Mutating a minibinder against a Branchiostoma GM2 activator-like protein

Target sequence: MSTALKILALFLVAAAAAPPPTLEFNDINQLIKALEMPGVFMNDKFNEKPLKVRMSKWHVTDCGMPSDPVKINGTLMPDPLNINDEITGSFNVTPMVMVSSPLKTEVTIMKKVGSGMVKIPCISNLGSCSYDDLCSLIPLQPGDPCPSPLSDYNIPCTCPFKMGSYVLPPQSFYLPSGILPSWLVTGEYHGKAMLSSNGKALACRELTMSVVSS

Starting binder sequence: MKSRKEFFKIVIETLKEAEKGEESYIYEDDEVYFFAIGDFAFFLFENGSFILQFKGLVLEKDDKGIKAYVYDNNLEDLKKLREVIEKIFKKYKE

A model of the two together, with the target as the first chain:
Amino acid sequence: MSTALKILALFLVAAAAAPPPTLEFNDINQLIKALEMPGVFMNDKFNEKPLKVRMSKWHVTDCGMPSDPVKINGTLMPDPLNINDEITGSFNVTPMVMVSSPLKTEVTIMKKVGSGMVKIPCISNLGSCSYDDLCSLIPLQPGDPCPSPLSDYNIPCTCPFKMGSYVLPPQSFYLPSGILPSWLVTGEYHGKAMLSSNGKALACRELTMSVVSS
Amino acid sequence: MKSRKEFFKIVIETLKEAEKGEESYIYEDDEVYFFAIGDFAFFLFENGSFILQFKGLVLEKDDKGIKAYVYDNNLEDLKKLREVIEKIFKKYKE
């Protein structure tokens, strides 16, 4: 029942997105000929007031169990997300157990390419990466001051993370220039993050979002 | 006929020429060979099918043919894509 409903919801979201204009060719030679005379790619069908390629709206689901002890919620705006412009984000993280090393984290990033989804491989901590202990990647030592805005709202930035409710209200920021390679940026993404420690599940979240660069 | 690795090498060389000075990204496993540089990303699958992405243009080739998905385009981008494709497949035939 719930699996079928999740599948239906995914189909409804995908059905709401109009596919891009598509051309078909029998072989490479036919493609090259079309590219030499690019009117096929630029005809009135493609050059009318642009079809907004309708990307999936920002959407987060809980892929974990109700008994998972770490609750995570958050928002990102605008939708679609424009990485060259101001981003506004918020989160509410509620660990019901102490979260400490090892904090295993598994991230899968899929990008819609053509008719399907392609897994973005892990390259220099970009893409679908797994971490045996996310705590060891924090560049701060226990006792170091947390950077603003985390410190302004008493949000911890080093392991272990005590039980509590950690709320970051809406904060606006810009991403550093060049943080993401240009081949990755614009598109529709589906992400999944699974957190666990010593074989015990802590949280699972799935995210569908659209990103633009303008 | 060139092997999958030989084809991948040709694609890497061609994309590096087209995107001189840009940072490149490479990944290989049993399922996929991946290379990206500048505005190009290339996925070569174990069955020989591939995806080439360039900005708003996506080419998907399998044993049935080629699909070009046009999310966005302009004459300059189409020309650059043509030049890359021509060069890749000219080298492939050599």

The site on the target, a ganglioside GM2 activator-like protein, spans an N-terminal stretch (P20 to F25), a helical surface (I28 to F46), a strand-and-loop region (K111 to L126) and a patch around W183. The 94-residue binder meets it mainly with six strands and its second helix. All structures and outcomes here are computed, and none has been checked by experiment. Each mutant is compared with the template, the best design so far.

1. Binder F34, in strand 2, rests against target P121, I123 and W183. What does F34V do? Predicted affinity falls sharply, and no reliable complex emerges. Valine is probably too short to bridge the three nonpolar side chains that the ring covers.

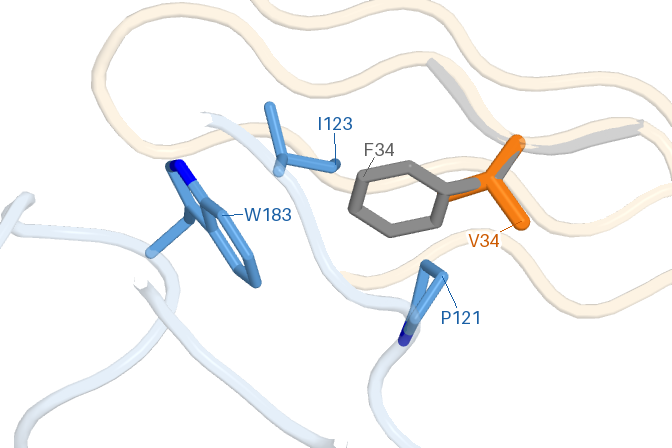
F34V, laid onto the earlier pose, beside target P121, I123 and W183, with the old side chain gray, the new one orange and target residues blue. These views use one predicted model apiece and draw its polar contacts as dashes; some don't hold up in repeat predictions, and the text doesn't count them.

2. Binder A68, in strand 6, makes a backbone hydrogen bond with target L23. How does A68G fare? It is a much poorer predicted binder, with no dependable pose. Glycine can form the same bond, but its flexibility may loosen the strand pairing.

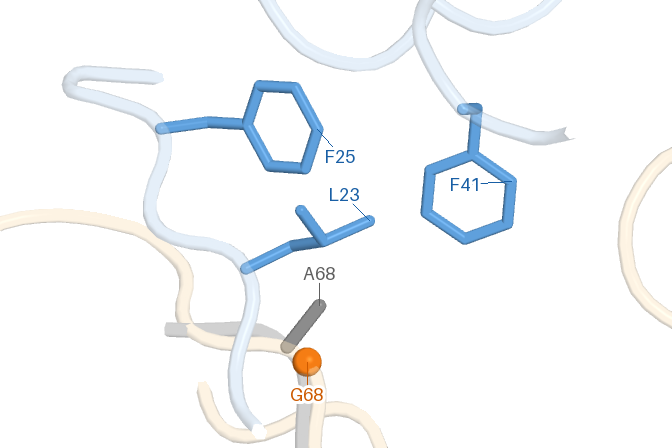
A68G with target L23, F25 and F41.

3. Binder F43 touches target V118, while binder Y71 contacts target P20 and V53 and hydrogen-bonds to the G114 backbone. What follows from F43Y with Y71F? Predicted affinity falls. Y43 still meets V118, but F71 lies against target P20 and T186 without the hydrogen bond, and binder Y27 loses target I123. Either the added hydroxyl or the removed one could be responsible.

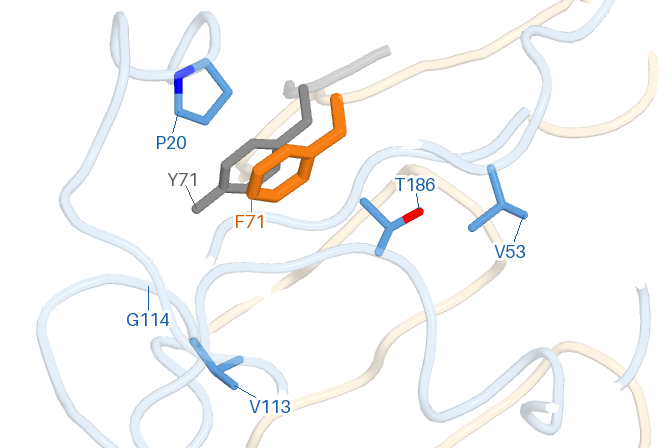
Y71F with target P20, V53, G114 and T186.

4. Binder L81, in helix 2, meets target L35. What happens with L81Y? The mutant is a poorer predicted binder. Y81 finds no lasting contact, and binder I66 loses target L31. Leucine's shape seems to suit this gap between helices better than a rigid ring.

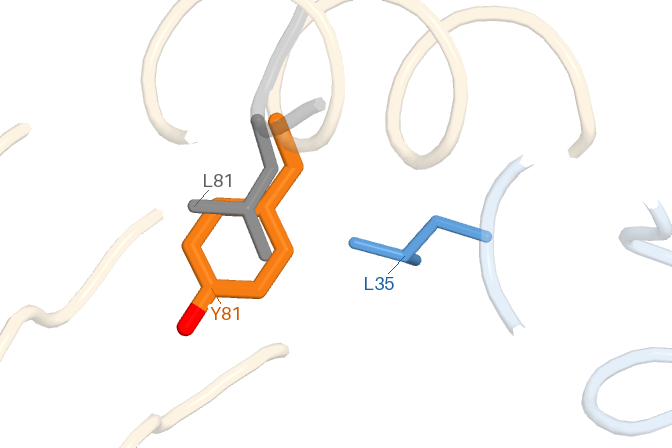
L81Y beside target L35.

5. Binder F43, in strand 3, has target V118 as its only partner. What is the effect of F43W? Predicted affinity rises, and this mutant becomes the template. W43 keeps V118, reaches target V113 and hydrogen-bonds to the target K119 backbone. The indole probably helps by offering both a broader nonpolar face and an NH donor.

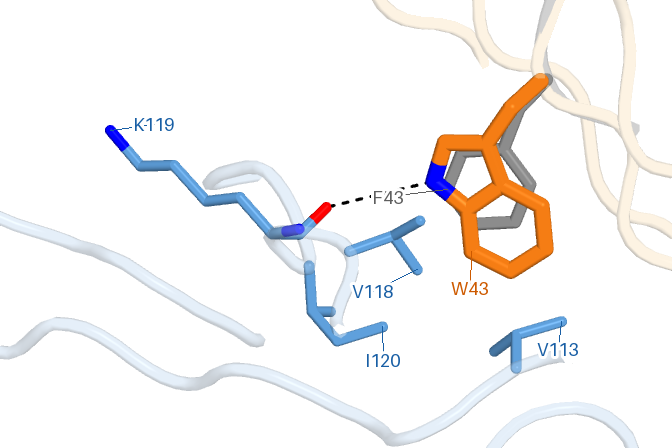
F43W with target V113, V118 and K119.

6. Binder W43 holds those three contacts, and binder L75, in helix 2, lies against target P38 and M42. How do W43D and L75W perform together? Predicted affinity drops steeply, leaving no trustworthy pose. Aspartate puts a charge beside two valines, and tryptophan may crowd the helices, but their effects cannot be separated.

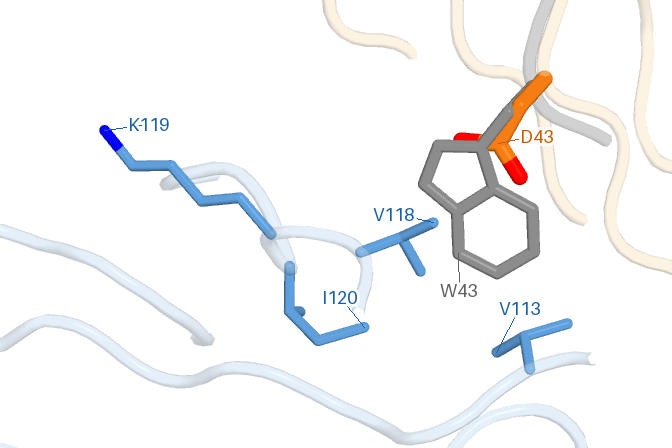
W43D, laid onto the earlier pose, with target V113, V118 and K119.

7. In the template, binder E60 of strand 5 hydrogen-bonds to target S115, and binder L81 meets target L35. What comes of E60V with L81I? The result is a far poorer predicted binder. V60 only grazes target V113, I81 hardly reaches L35, and binder W43 loses V113. The missing hydrogen bond and the altered branching at 81 may both contribute.

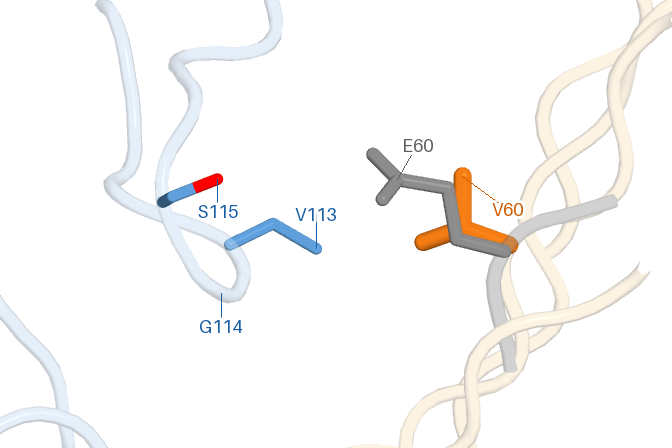
E60V with target V113, G114 and S115.

8. Binder L78, in helix 2, contacts target P38, F41 and M42. What if L78F accompanies E60D, at the partner of target S115? Predicted affinity declines. F78 trades M42 for target L35, D60 has no steady partner, and binder W43 loses target V113. Aspartate keeps the charge but may lack the reach, although the new ring could also be at fault.

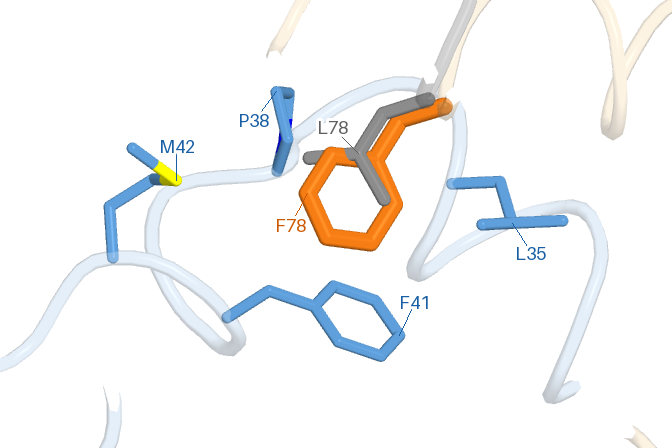
L78F with target L35, P38, F41 and M42.

9. Binder V70, in strand 6, pairs its backbone with target P21. How does V70E fare alongside E60D, again at the partner of target S115? This is a poorer predicted binder. E70 merely brushes target P21 and L51, and D60 again makes no lasting contact. Glutamate may suit this strand and its nonpolar surroundings less well than valine, but neither mutation is isolated.

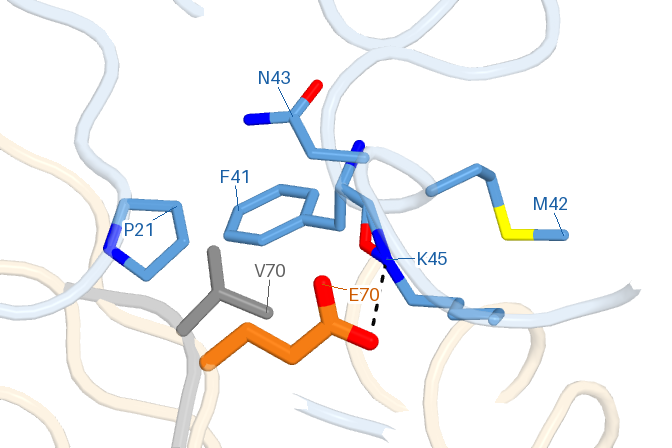
V70E with target P21, F41 and M42.

10. Binder Y25, in strand 1, lies against target I123, P181 and W183. What does Y25W change? Predicted affinity is essentially unchanged, and the template stays. W25 keeps all three partners, while binder G38 loses a backbone bond to W183. Either ring apparently covers this patch adequately.

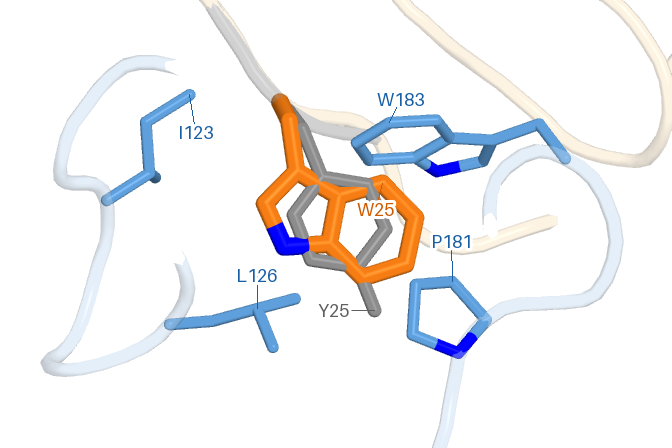
Y25W with target I123, L126, P181 and W183.

11. Binder V58, in strand 5, contacts target V113, and binder D72, in a loop, just skims target K52. What results from V58K with D72S? Predicted affinity falls a long way, and the complex cannot be placed with confidence. A charge at a nonpolar contact is a plausible cause, though D72S may share the blame.

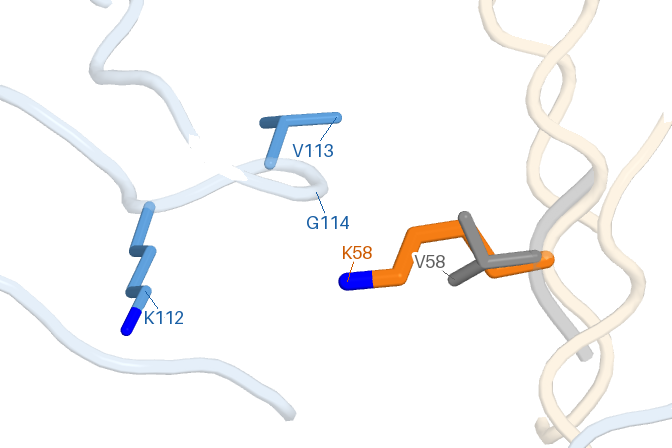
V58K with target K112, V113 and G114.

12. Binder A36, in strand 2, touches target W183, and binder Y69, in strand 6, contacts target P20, T22, G114 and S115. How do A36G and Y69F fare? The mutant is a better predicted binder and becomes the template. F69 keeps all four partners, while G36 scarcely reaches W183. Binder Y71 regains its hydrogen bond to the G114 backbone, but binder G38 and D39 lose theirs to target S182. These contacts do not clearly explain the gain, and neither mutation can take sole credit.

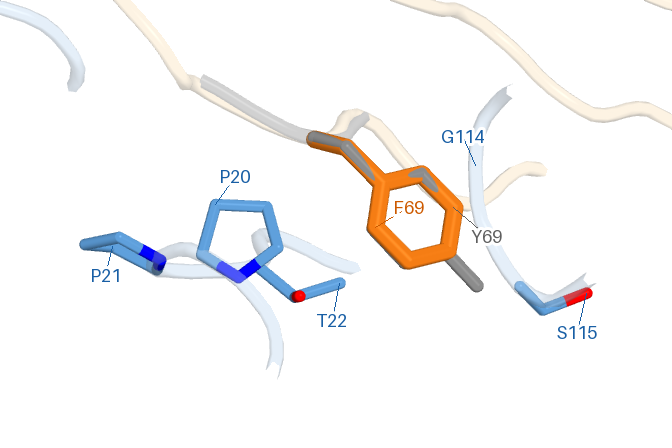
Y69F with target P20, T22, G114 and S115.

13. Binder I85, in helix 2, sits against target I32. What does I85Y bring? Predicted affinity drops heavily. The pose shifts, Y85 has no steady partner, and binder Y25, Y27 and F34 each lose a contact. The ring is probably too bulky here, disturbing even distant parts of the interface.

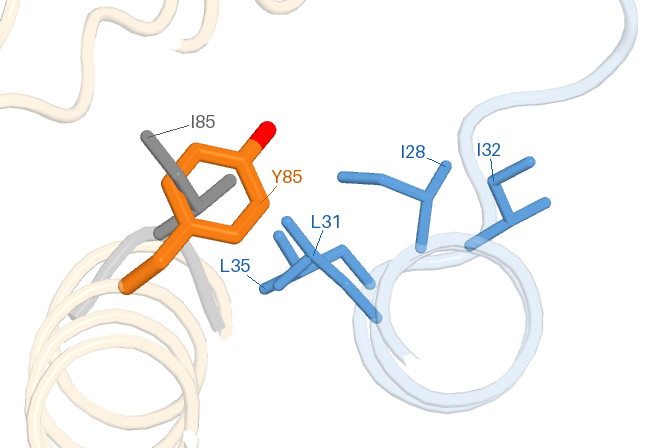
I85Y with target I28, L31, I32 and L35.

14. Binder A41, in strand 3, touches target W183. Binder I66, in strand 6, pairs its backbone with target F25 and contacts that residue, D27, I28 and L31. What follows from A41V with I66N? This is a much poorer predicted binder, and its pose moves. V41 meets target W183 and V185, while N66 exchanges its old contacts for a hydrogen bond to target S115. Losing a nonpolar anchor is a likely cause, though the larger residue at 41 may matter too.

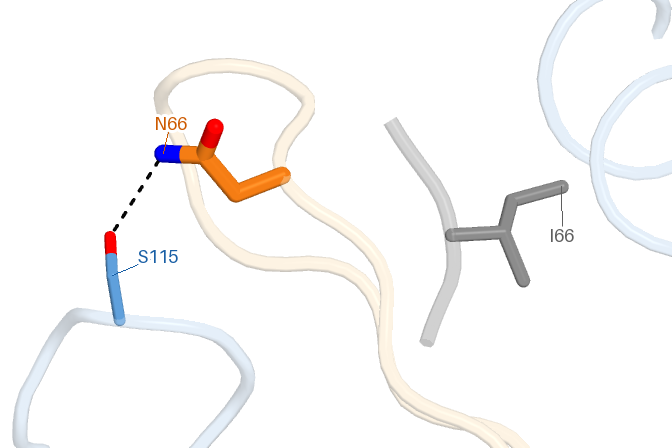
I66N, with the old binder laid onto the new pose, beside target S115.

15. Binder D39, in a loop, lightly touches target S182 and W183, while binder E60 lies against target G114 and hydrogen-bonds to S115. What do D39F and E60N do? Predicted affinity falls. F39 settles against S182, but N60 has no lasting contact, and binder K61, L75 and L78 each lose a partner. Asparagine, like aspartate, may be too short at 60, although D39F could contribute.

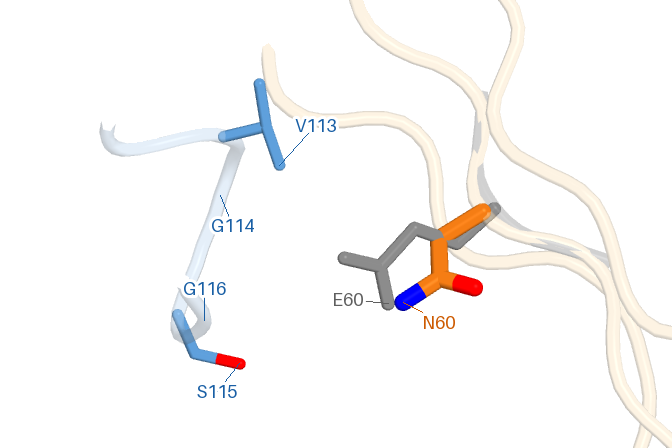
E60N with target V113, G114, S115 and G116.

The best design is mutant 12, which carries A36G, F43W and Y69F. It is a far better predicted binder than the starting design, with a confidently modelled interface.

Final binder sequence: MKSRKEFFKIVIETLKEAEKGEESYIYEDDEVYFFGIGDFAFWLFENGSFILQFKGLVLEKDDKGIKAFVYDNNLEDLKKLREVIEKIFKKYKE

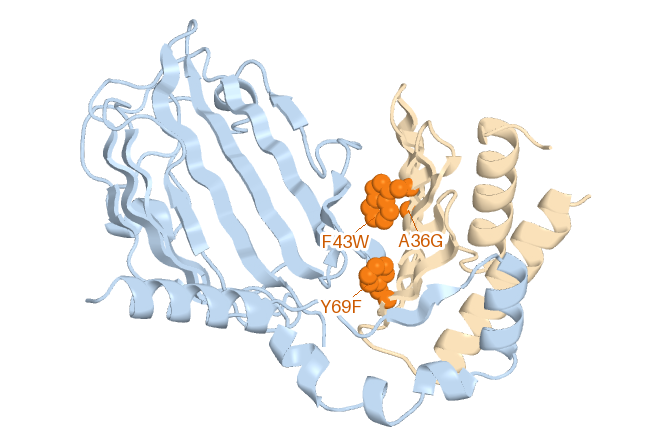
The whole final complex, with the target pale blue, the binder pale orange and side chains that differ from the start as orange spheres.

The predictions favor aromatic rings over target P121, I123 and W183: phenylalanine at binder position 34, and tyrosine or tryptophan at 25. At binder 43 they favor tryptophan, which spans target V113 and V118 and bonds to the K119 backbone. Binder strand 6 pairs with target P21 to F25, and does best with I66, A68 and V70 retained. Phenylalanine at binder 69 is favored together with glycine at 36.

Against the target's helical surface, the predictions favor aliphatic side chains: leucine at binder 75, 78 and 81, and isoleucine at 85. Glutamate at binder 60 reaches target S115, and every replacement loses that bond, though each comes with a second mutation. The clearest things to avoid are valine at binder 34, glycine at 68 and tyrosine at 81 or 85. On the weaker evidence of paired mutations, the predictions also disfavor charges at binder 43, 58 and 70 and a polar side chain at 66.